# Side-chain swaps in a minibinder for an AbiEii/AbiGii family nucleotidyl transferase

The target is a Coriobacteriia protein of the nucleotidyl transferase AbiEii/AbiGii toxin family, possibly a single domain of it. Its binding site combines a helix, several strands and nearby loops into a largely hydrophobic surface with some charged residues.

Target sequence: MSKVRGIERFADAMSGCKGGYVLIGGGACSVLFDNEGDSFRATEDLDVVVIVDGKGVEFATALWAFIKAAGYETGKVGDGRCTYYRFCLPEGSRQVLDYPGQIELFARHPDFVLEDETSEVAPLSFDGAVSSLSAIILDDGYYEFIRDNATNVEGITLLDALHIIPLKMRAHIDINRSYEEGRHCNDKDRRKHRSDIVRLAGLLPPSARLELIEQMRADAGDFFADFSSYVNRQTDRKERARLQDTLSFLEKVYL

Starting binder sequence: MTEEEKKEIDKAINEFAFLMFIARAALYQFSKENGLSQEEYQRRLAELNRIFRDVSEALKEMKR

A model of the two together, with the target as the first chain:
């Protein structure tokens, strides 16, 4: 009952192209928690990685029909330019249509990202604010990790909790790195990634283990150092102990 | 030109941009399936990018 609006319609539309995409982010989390009989925070957004070395064309074609049927518009960047990889339902339609409120596409290779300064089209990444997902999938290790670990839950191709957590750890750390370098950062998103990780950890069996490649392991290590500092700042003793237990568990899983 | 007419042109540009994403994905699959050299793949990709730029510019001029 706490699934993304329109997720079942999306699953039906993409049923012939499961090898062409992987759902990640809050939408994937919502599906995972619903599958466990639980709820996740409300979300209207789908974050979708296109698997271009699979059924990417079939997926993009099916998505085109889906976008047109619901009347999605392209989203805009902070300076008013359009991005052709974020599709938003018009405000009036969000209240009446059983479709996801937003669909954002992420593609591994820069060549698949439209970039043309003369057409005023912004790439997926733009000045001063790079989407964490855009930066992550440009990294070959993270893209291959997403592609190679996808599974199917309730007709949706997605990453499960064990594999989403490393992405959220990287997203959290990317925001830290941007802040330390004096660039724009979104502290709300930073706190949200941490909160999501704690919730996702609750879905993992006690025996869960995953060996990360060196670059991902280093990112996880940076996250654990930051999370340890966060745990130490908690004044409530029960909450601090709970978060410490979560940290220790996640270290066993990924390090 | 009316604001509604400008919005229709913007919509056309956006739809064309998505079709170009599909075309780029199809070119990648074609290149992989047929063993195109990196040089040939890049040359064809540059042609798609030029087409998108030229058509997008033409559509933008209609708003003036």
């Amino acid at each position: 009952m706490s699934k993304v609006r329109g997720i079942e319609r999306f699953a039906d539309a993409m049923s012939g192209c499961k090898g062409g995409y992987v759902l990640i982010g809050g939408g994937a989390c919502s599906v995972l928690f619903d599958n466990e009989g639980d709820s996740f925070r409300a979300t209207e957004d789908l974050d979708v990685v296109v698997i271009v070395d699979g059924k990417g064309v079939e997926f993009a074609t099916a998505l085109w029909a889906f976008i047109k049927a619901a009347g999605y518009e392209t989203g805009k960047v902070g300076d008013g330019r359009c991005t052709y990889y974020r599709f938003c339902l018009p405000e009036g339609s969000r209240q009446v249509l059983d479709y996801p409120g937003q669909i954002e596409l992420f593609a591994r290779h820069p060549d698949f990202v439209l970039e043309d300064e003369t057409s005023e089209v912004a790439p997926l990444s733009f000045d001063g604010a790079v989407s964490s997902l855009s930066a992550i999938i440009l990294d070959d290790g993270y893209y291959e990790f997403i592609r190679d670990n996808a599974t199917n839950v309730e007709g949706i191709t997605l990453l499960d909790a064990l594999h989403i957590i490393p992405l959220k750890m990287r997203a959290h750390i990317d925001i830290n790195r941007s802040y330390e370098e004096g660039r724009h950062c979104n502290d709300k998103d930073r706190r949200k990634h941490r909160s999501d990780i704690v919730r996702l950890a609750g879905l993992l069996p006690p025996s869960a283990r995953l060996e990360l490649i060196e670059q991902m392991r280093a990112d996880a290590g940076d996250f654990f150092a930051d999370f340890s500092s966060y745990v130490n700042r908690q004044t409530d003793r029960k909450e601090r102990a709970r978060l410490q237990d979560t940290l220790s568990f996640l270290e066993k899983v990924y390090l | 030109m009316t604001e509604e007419e400008k919005k229709e042109i913007d919509k056309a540009i956006n739809e064309f941009a998505f079709l170009m994403f599909i075309a780029r994905a199809a070119l990648y699959q074609f290149s992989k399936e047929n063993g195109l050299s990196q040089e040939e793949y890049q040359r064809r990709l540059a042609e798609l990018n030029r087409i998108f730029r030229d058509v997008s510019e033409a559509l933008k001029e209609m708003k003036r």

The binder has 64 residues and two helices, the first of which lies across target residues including Ala60, Trp64 and Tyr85. All structures and effects on binding described here are computed, so they are plausible estimates and not measurements.

## Candidate 1: I22M

Binder Ile22, in the first helix, rests against target Ala60 and Trp64. On a quick pass, the prediction is that I22M hurts binding badly. The variant cannot be placed reliably on the target, so its contacts are unknown. A longer, more flexible methionine may fit this spot less well than a compact, branched isoleucine. The starting design stays.

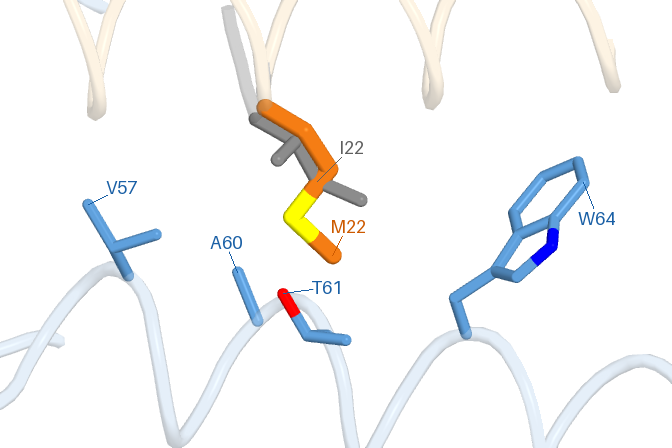
I22M laid onto the earlier design's pose, with the old side chain gray, the new one orange, and target Val57, Ala60, Thr61 and Trp64 blue. Only one of the repeated predictions is pictured each time, with dashes for its possible hydrogen bonds; the text goes by what most predictions agree on, which may be fewer bonds.

## Candidate 2: F18D and M20Y

In the binder's first helix, Phe18 sits among target Ala60, Leu63, Trp64, Phe87 and Leu105, while Met20 only grazes target Leu114. The predicted call on F18D with M20Y is far worse. No dependable pose emerges, and both swaps are dropped. Burying a charged aspartate in a hydrophobic pocket is the likelier cause, although neither swap is tested alone.

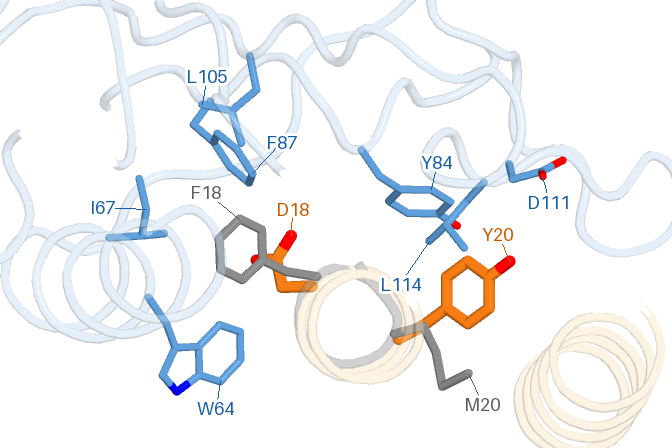
F18D and M20Y laid onto the earlier pose, with target Trp64, Phe87, Leu105 and Leu114.

## Candidate 3: E15D and Q29R

Binder Glu15 lies against target Trp64 and forms a salt bridge with Lys68. Further along the same helix, binder Gln29 hydrogen-bonds to the backbone of target Gly54 and touches Val57. The variant carrying E15D and Q29R is expected to bind much more strongly than the starting design.

Both new residues keep the old contacts, and Arg29 adds a salt bridge to target Glu58. That charge pair is a plausible source of the gain, but the shorter acid at position 15 may contribute too. Both swaps are carried forward.

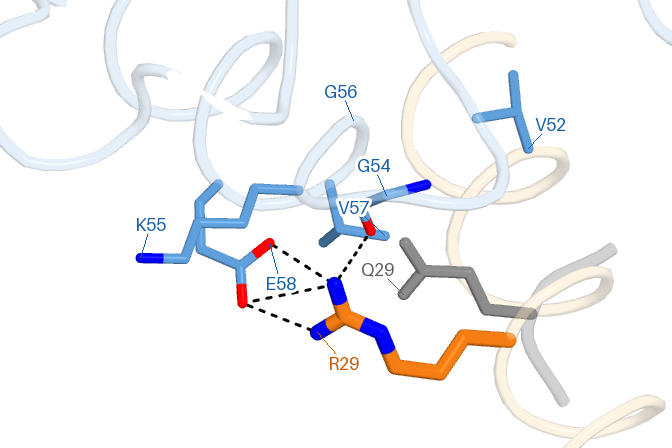
Q29R with target Gly54, Val57 and Glu58.

## Candidate 4: F52Q

Binder Phe52, in the second helix, contacts target Tyr84 and Leu114. Modelling F52Q gives improved binding, making this the best design so far.

Gln52 meets target Val121, and the pose shifts. Binder Phe18 trades target Leu63 for Leu105, and binder Phe21 gains target Ala107. Hydrogen bonds from binder Asn14 to target Thr74 and from binder Arg24 to the backbone of target Asp111 are lost. Removing the bulky ring may let the first helix settle more favorably.

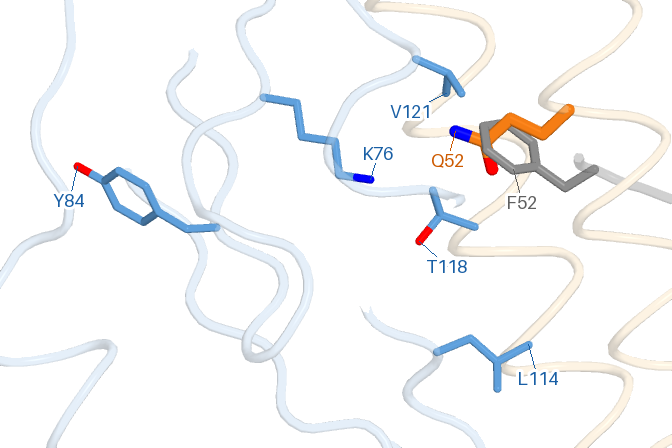
F52Q with target Tyr84, Leu114 and Val121.

## Candidate 5: S56T

Binder Ser56, in the second helix, has no lasting contact with the target. The computed outcome of S56T is essentially no change in binding. Threonine finds no steady partner either, which probably explains the result. Elsewhere, binder Tyr28 reaches target Val52 and binder Leu45 reaches target Asp111, without evident benefit. The swap is not kept.

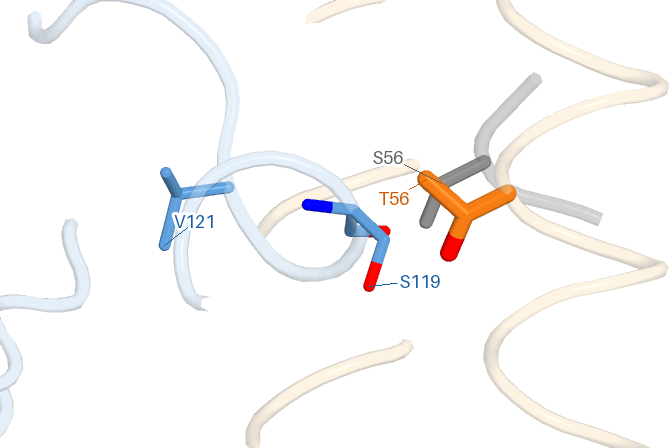
S56T with target Ser119 and Val121.

## Candidate 6: N14T and I22W

In the first helix, binder Asn14 touches target Thr74 and hydrogen-bonds to its backbone, while binder Ile22 sits on target Ala60. Together, N14T and I22W are predicted to weaken binding greatly. The variant has no trustworthy pose and is set aside. Tryptophan may be too large for position 22, and threonine may miss the hydrogen bond, but the effects cannot be separated.

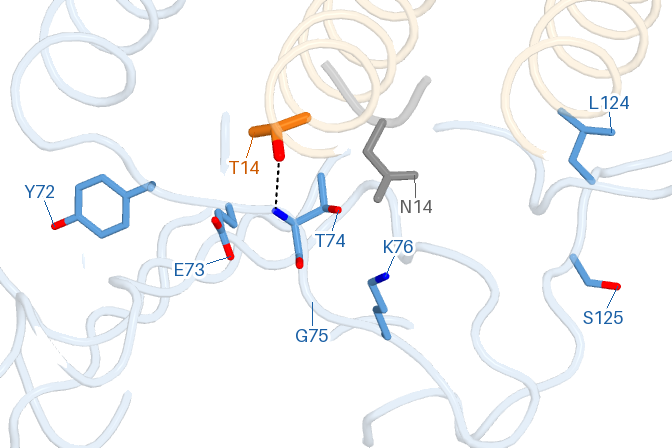
N14T with target Glu73, Thr74 and Gly75.

## Candidate 7: I22D

I22D puts an acid in place of the binder isoleucine that contacts target Ala60. At first look, it seems to hurt predicted binding severely. The binder's placement becomes uncertain, and Ile22 stays. Aspartate probably loses the hydrophobic contact while paying to shed water from its charge, and it is also a poorer helix former.

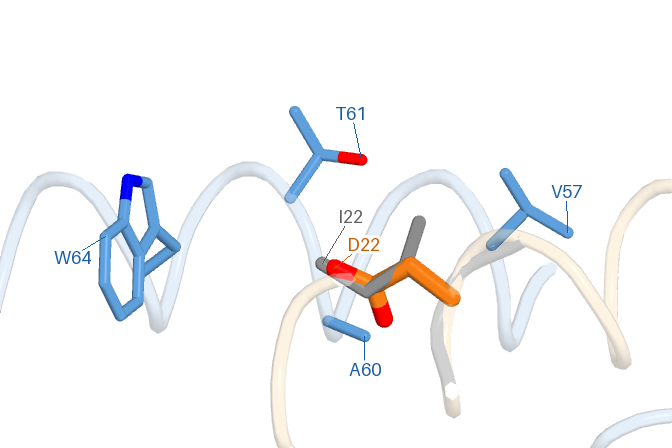
I22D laid onto the earlier pose, with target Val57, Ala60 and Trp64.

## Candidate 8: Q42D

Binder Gln42, in the second helix, does not consistently touch the target. For Q42D, the call is no real difference in predicted binding. Asp42 also lacks a steady partner, so its charge probably matters little. Binder Tyr28 gains target Val52, while binder Arg29 loses its hydrogen bond to target Gly54. Gln42 is retained.

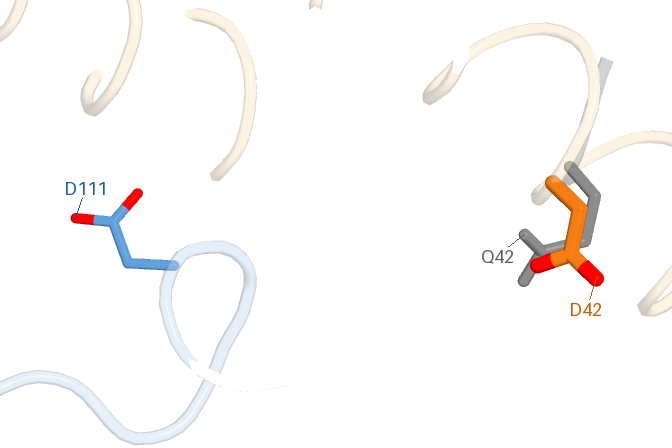
Q42D with target Asp111.

## Candidate 9: F21I

Binder Phe21, in the first helix, nestles among target Val50, Val52, Tyr85 and Ala107. The F21I variant is expected to bind far less strongly than the best design so far.

Ile21 keeps target Tyr85 and picks up Phe112 but loses the other partners. New packing by binder Ala17, Phe18 and Ala25 comes with the loss of Phe18's contact with target Ala60 and binder Arg29's hydrogen bond to target Gly54. Hydrophobicity alone seems insufficient without the ring's reach, and Phe21 stays.

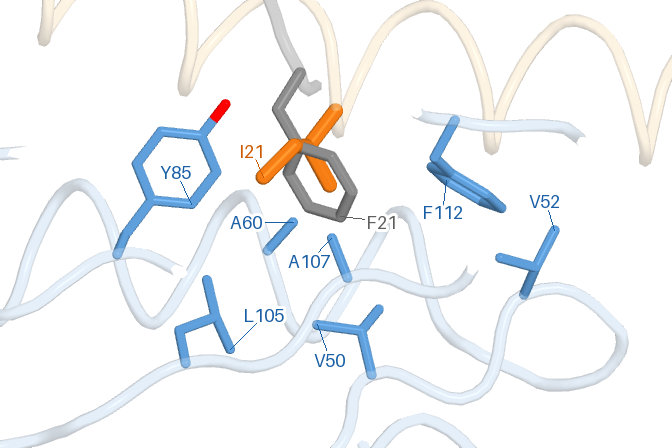
F21I with target Val50, Val52, Tyr85, Ala107 and Phe112.

## Candidate 10: D10I and F21N

Binder Asp10, early in the first helix, has no regular target partner, whereas Phe21 fills the pocket by target Val50 and Tyr85. The model output for D10I with F21N is heavily impaired binding. No reliable pose is found, and the pair is dropped. A small polar amide in that pocket is the likely problem, though D10I could share the blame.

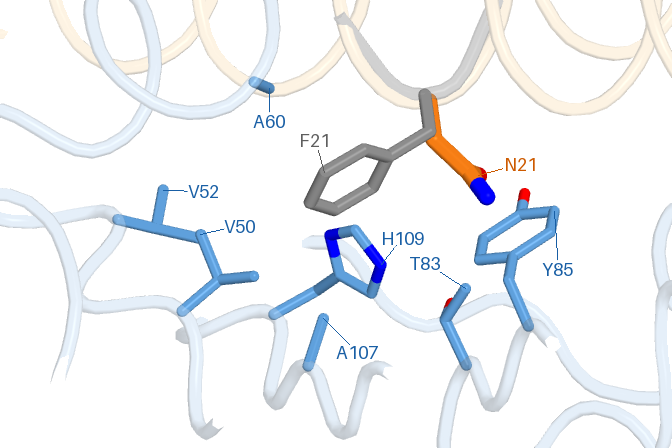
F21N laid onto the earlier pose, with target Val50, Val52, Tyr85 and Ala107.

## Candidate 11: R29Y

Binder Arg29 engages the target through the Gly54 backbone, Val57 and Glu58. The predicted outcome of R29Y is a large loss of binding.

Tyr29 merely brushes target Val52, Gly54 and Val57, with neither hydrogen bond nor salt bridge. Binder Phe18 also loses target Ala60, and binder Phe21 loses target Val50. This position appears to suit a flexible hydrogen-bond donor, such as glutamine or arginine, better than a rigid ring. Arg29 stays.

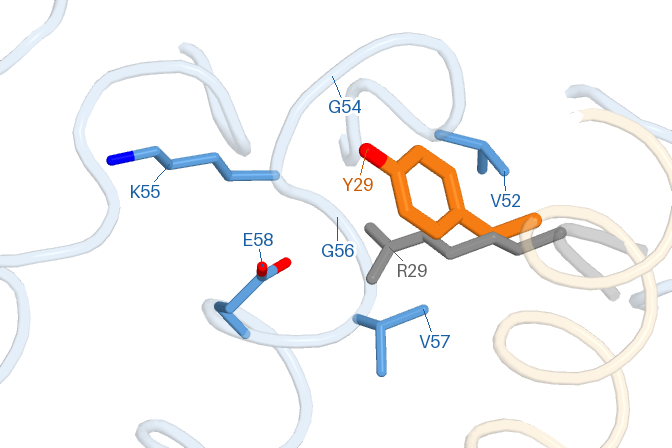
R29Y with target Val52, Gly54, Val57 and Glu58.

## Candidate 12: F21T

F21T removes the binder ring that contacts target Val50, Val52, Tyr85 and Ala107. The swap weakens modelled binding and is not kept.

Thr21 touches target Tyr85 and Phe112 and hydrogen-bonds to Tyr85. Binder Phe18 loses target Ala60, and binder Tyr28 loses target Asp53. The hydrogen bond may explain why threonine costs less than isoleucine, but neither seems able to fill the pocket.

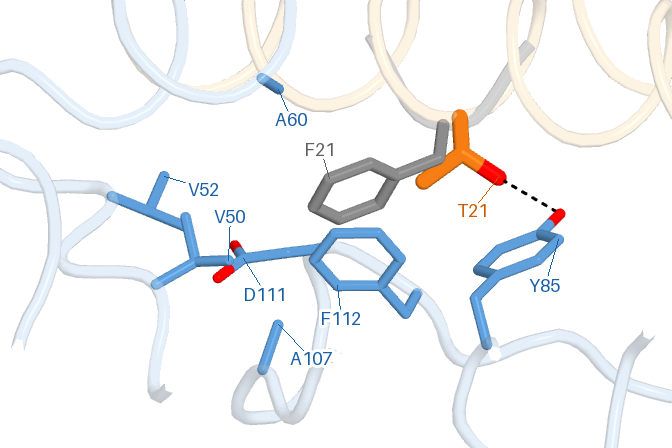
F21T with target Val50, Tyr85, Ala107 and Phe112.

## Candidate 13: A25L

Binder Ala25, in the first helix, only just reaches target Val52 and Val57. A quick reading of the prediction suggests that A25L helps binding.

Leu25 sits against both valines, probably filling hydrophobic space that alanine leaves open. Binder Tyr28 gains target Val52 and binder Tyr41 hydrogen-bonds to target His109, although binder Phe18 loses target Ala60. This becomes the best design so far.

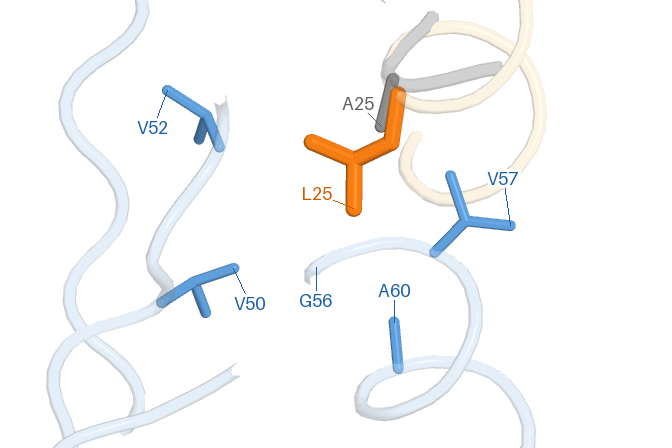
A25L with target Val50, Val52, Val57 and Ala60.

## Candidate 14: Q52H and R53K

In the best design so far, neither Gln52 nor Arg53 of the binder's second helix holds a steady target contact. The computed call on Q52H with R53K is about the same. His52 stays free, Lys53 touches target Thr118, and binder Phe18 regains target Ala60, while binder Tyr41 loses its hydrogen bond to target His109. These changes may be minor or may cancel, and neither swap is kept.

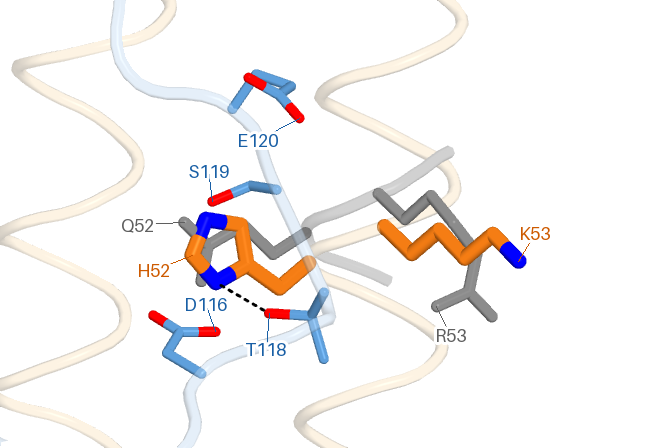
Q52H and R53K with target Asp116, Thr118 and Glu120.

## Candidate 15: A17Y and I22F

In the first helix, the backbone of binder Ala17 hydrogen-bonds to target Tyr85, and binder Ile22 contacts target Ala60. With A17Y and I22F, the variant is predicted to bind much less strongly than the best design so far.

Tyr17 only skims Tyr85, and the hydrogen bond is gone. Phe22 touches target Val57 as well as Ala60. The larger rings may keep the helix from seating closely, though neither can be blamed alone. Both are dropped.

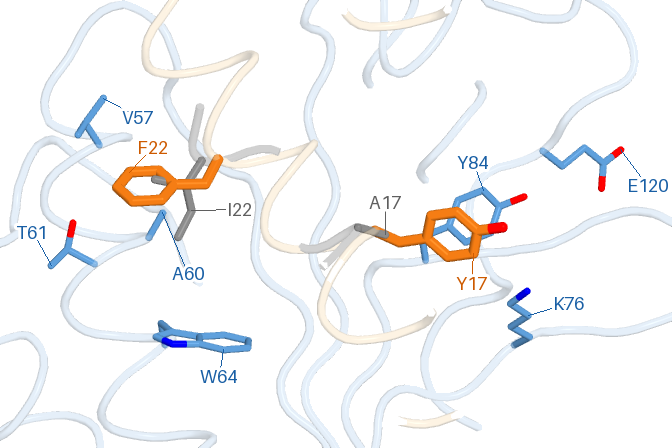
A17Y and I22F with target Val57, Ala60, Trp64 and Tyr84.

## Candidate 16: Q52H and R53N

Q52H and R53N replace binder Gln52 and Arg53, both without stable target partners. Modelling returns essentially unaltered binding. His52 remains unengaged, Asn53 meets target Glu117, and binder Asp15 gains a hydrogen bond to target Thr74 as binder Tyr41 loses its own to target His109. This stretch seems peripheral to the interface, and the swaps are not adopted.

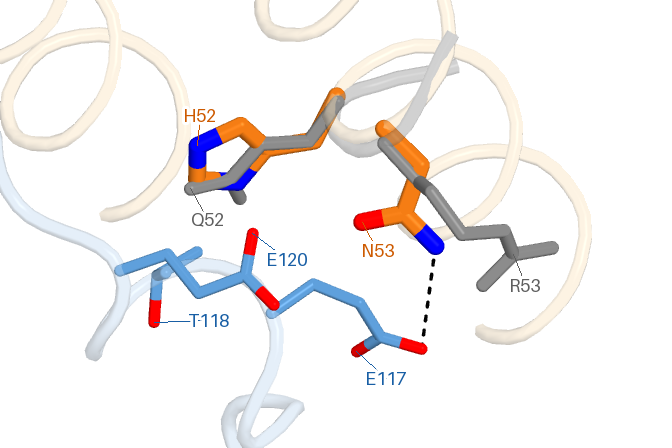
R53N and Q52H with target Glu117, Thr118 and Glu120.

## Candidate 17: S56T with Leu25 present

S56T now enters the binder carrying Leu25, where Ser56 still lacks a consistent target contact. The expected outcome for engagement of the target is no appreciable change. Thr56 grazes target Val121, and binder Tyr41 loses its hydrogen bond to target His109. An extra methyl group probably buries too little surface here to matter, so Ser56 stays.

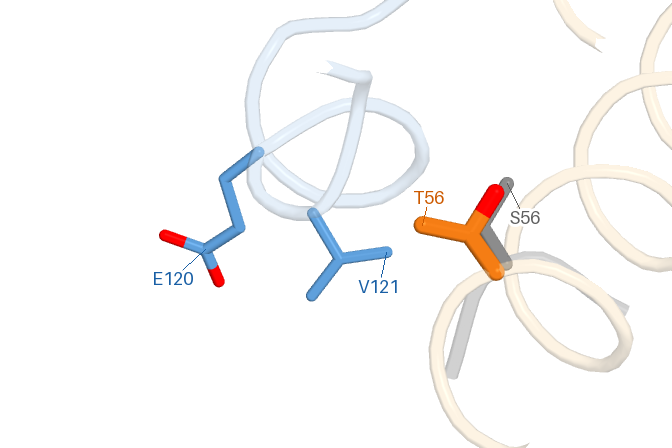
S56T with target Glu120 and Val121.

## Candidate 18: R53L

Binder Arg53 has no persistent contact with the target. R53L leaves predicted binding about unchanged and is not kept. Leu53 makes only glancing contact with target Glu120. Charged, polar and hydrophobic residues all appear tolerated here, as would be expected of an exposed position.

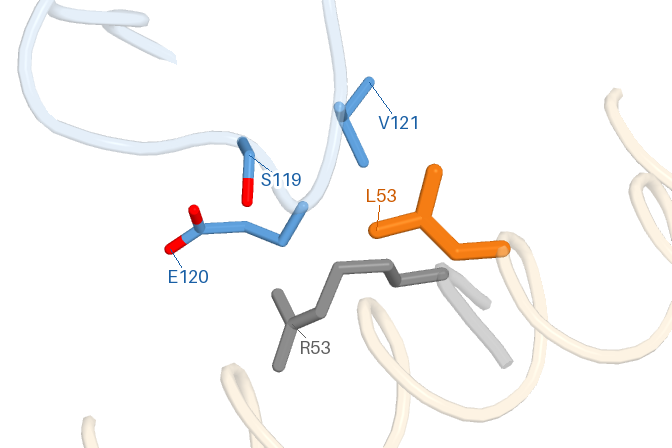
R53L with target Ser119, Glu120 and Val121.

## The design with E15D, A25L, Q29R and F52Q

Candidate 13 is the best design overall and is predicted to bind far better than the start.

Final binder sequence: MTEEEKKEIDKAINDFAFLMFIARLALYRFSKENGLSQEEYQRRLAELNRIQRDVSEALKEMKR

Its interface is modelled with confidence. The first helix supplies most of it, while Tyr41, Leu45 and Asn49 of the second helix meet the target loop running from His109 to Leu114.

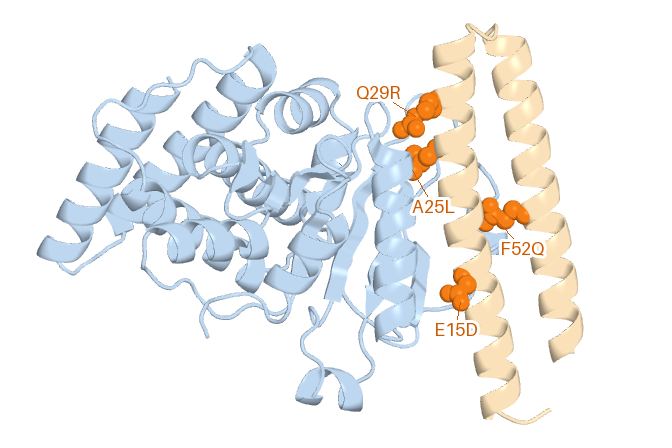
The whole final complex, with the target pale blue, the binder pale orange, and side chains that differ from the start as orange spheres.

## What this target wants from a binder

The predictions favor a helix with a closely fitted hydrophobic face. Binder Phe18 lies against target Trp64, Tyr85, Phe87 and Leu105, and binder Phe21 against target Tyr85 and Ala107. Position 22 does best with isoleucine on target Ala60, and position 25 with a leucine that reaches target Val52 and Val57.

Polar contacts flank this face. The favored design has Arg29 facing the target's Gly54 backbone and Glu58, an acid at position 15 facing target Lys68, and Asn14 at target Thr74, though the last two positions are never varied alone. On the second helix, glutamine is preferred to phenylalanine at 52, and the swaps tried at 42, 53 and 56 make little difference.

The predictions argue against shrinking Phe21, putting methionine or aspartate at 22, or placing tyrosine at 29. On the weaker evidence of paired swaps, they also disfavor an acid at 18 and large rings at 17 or 22.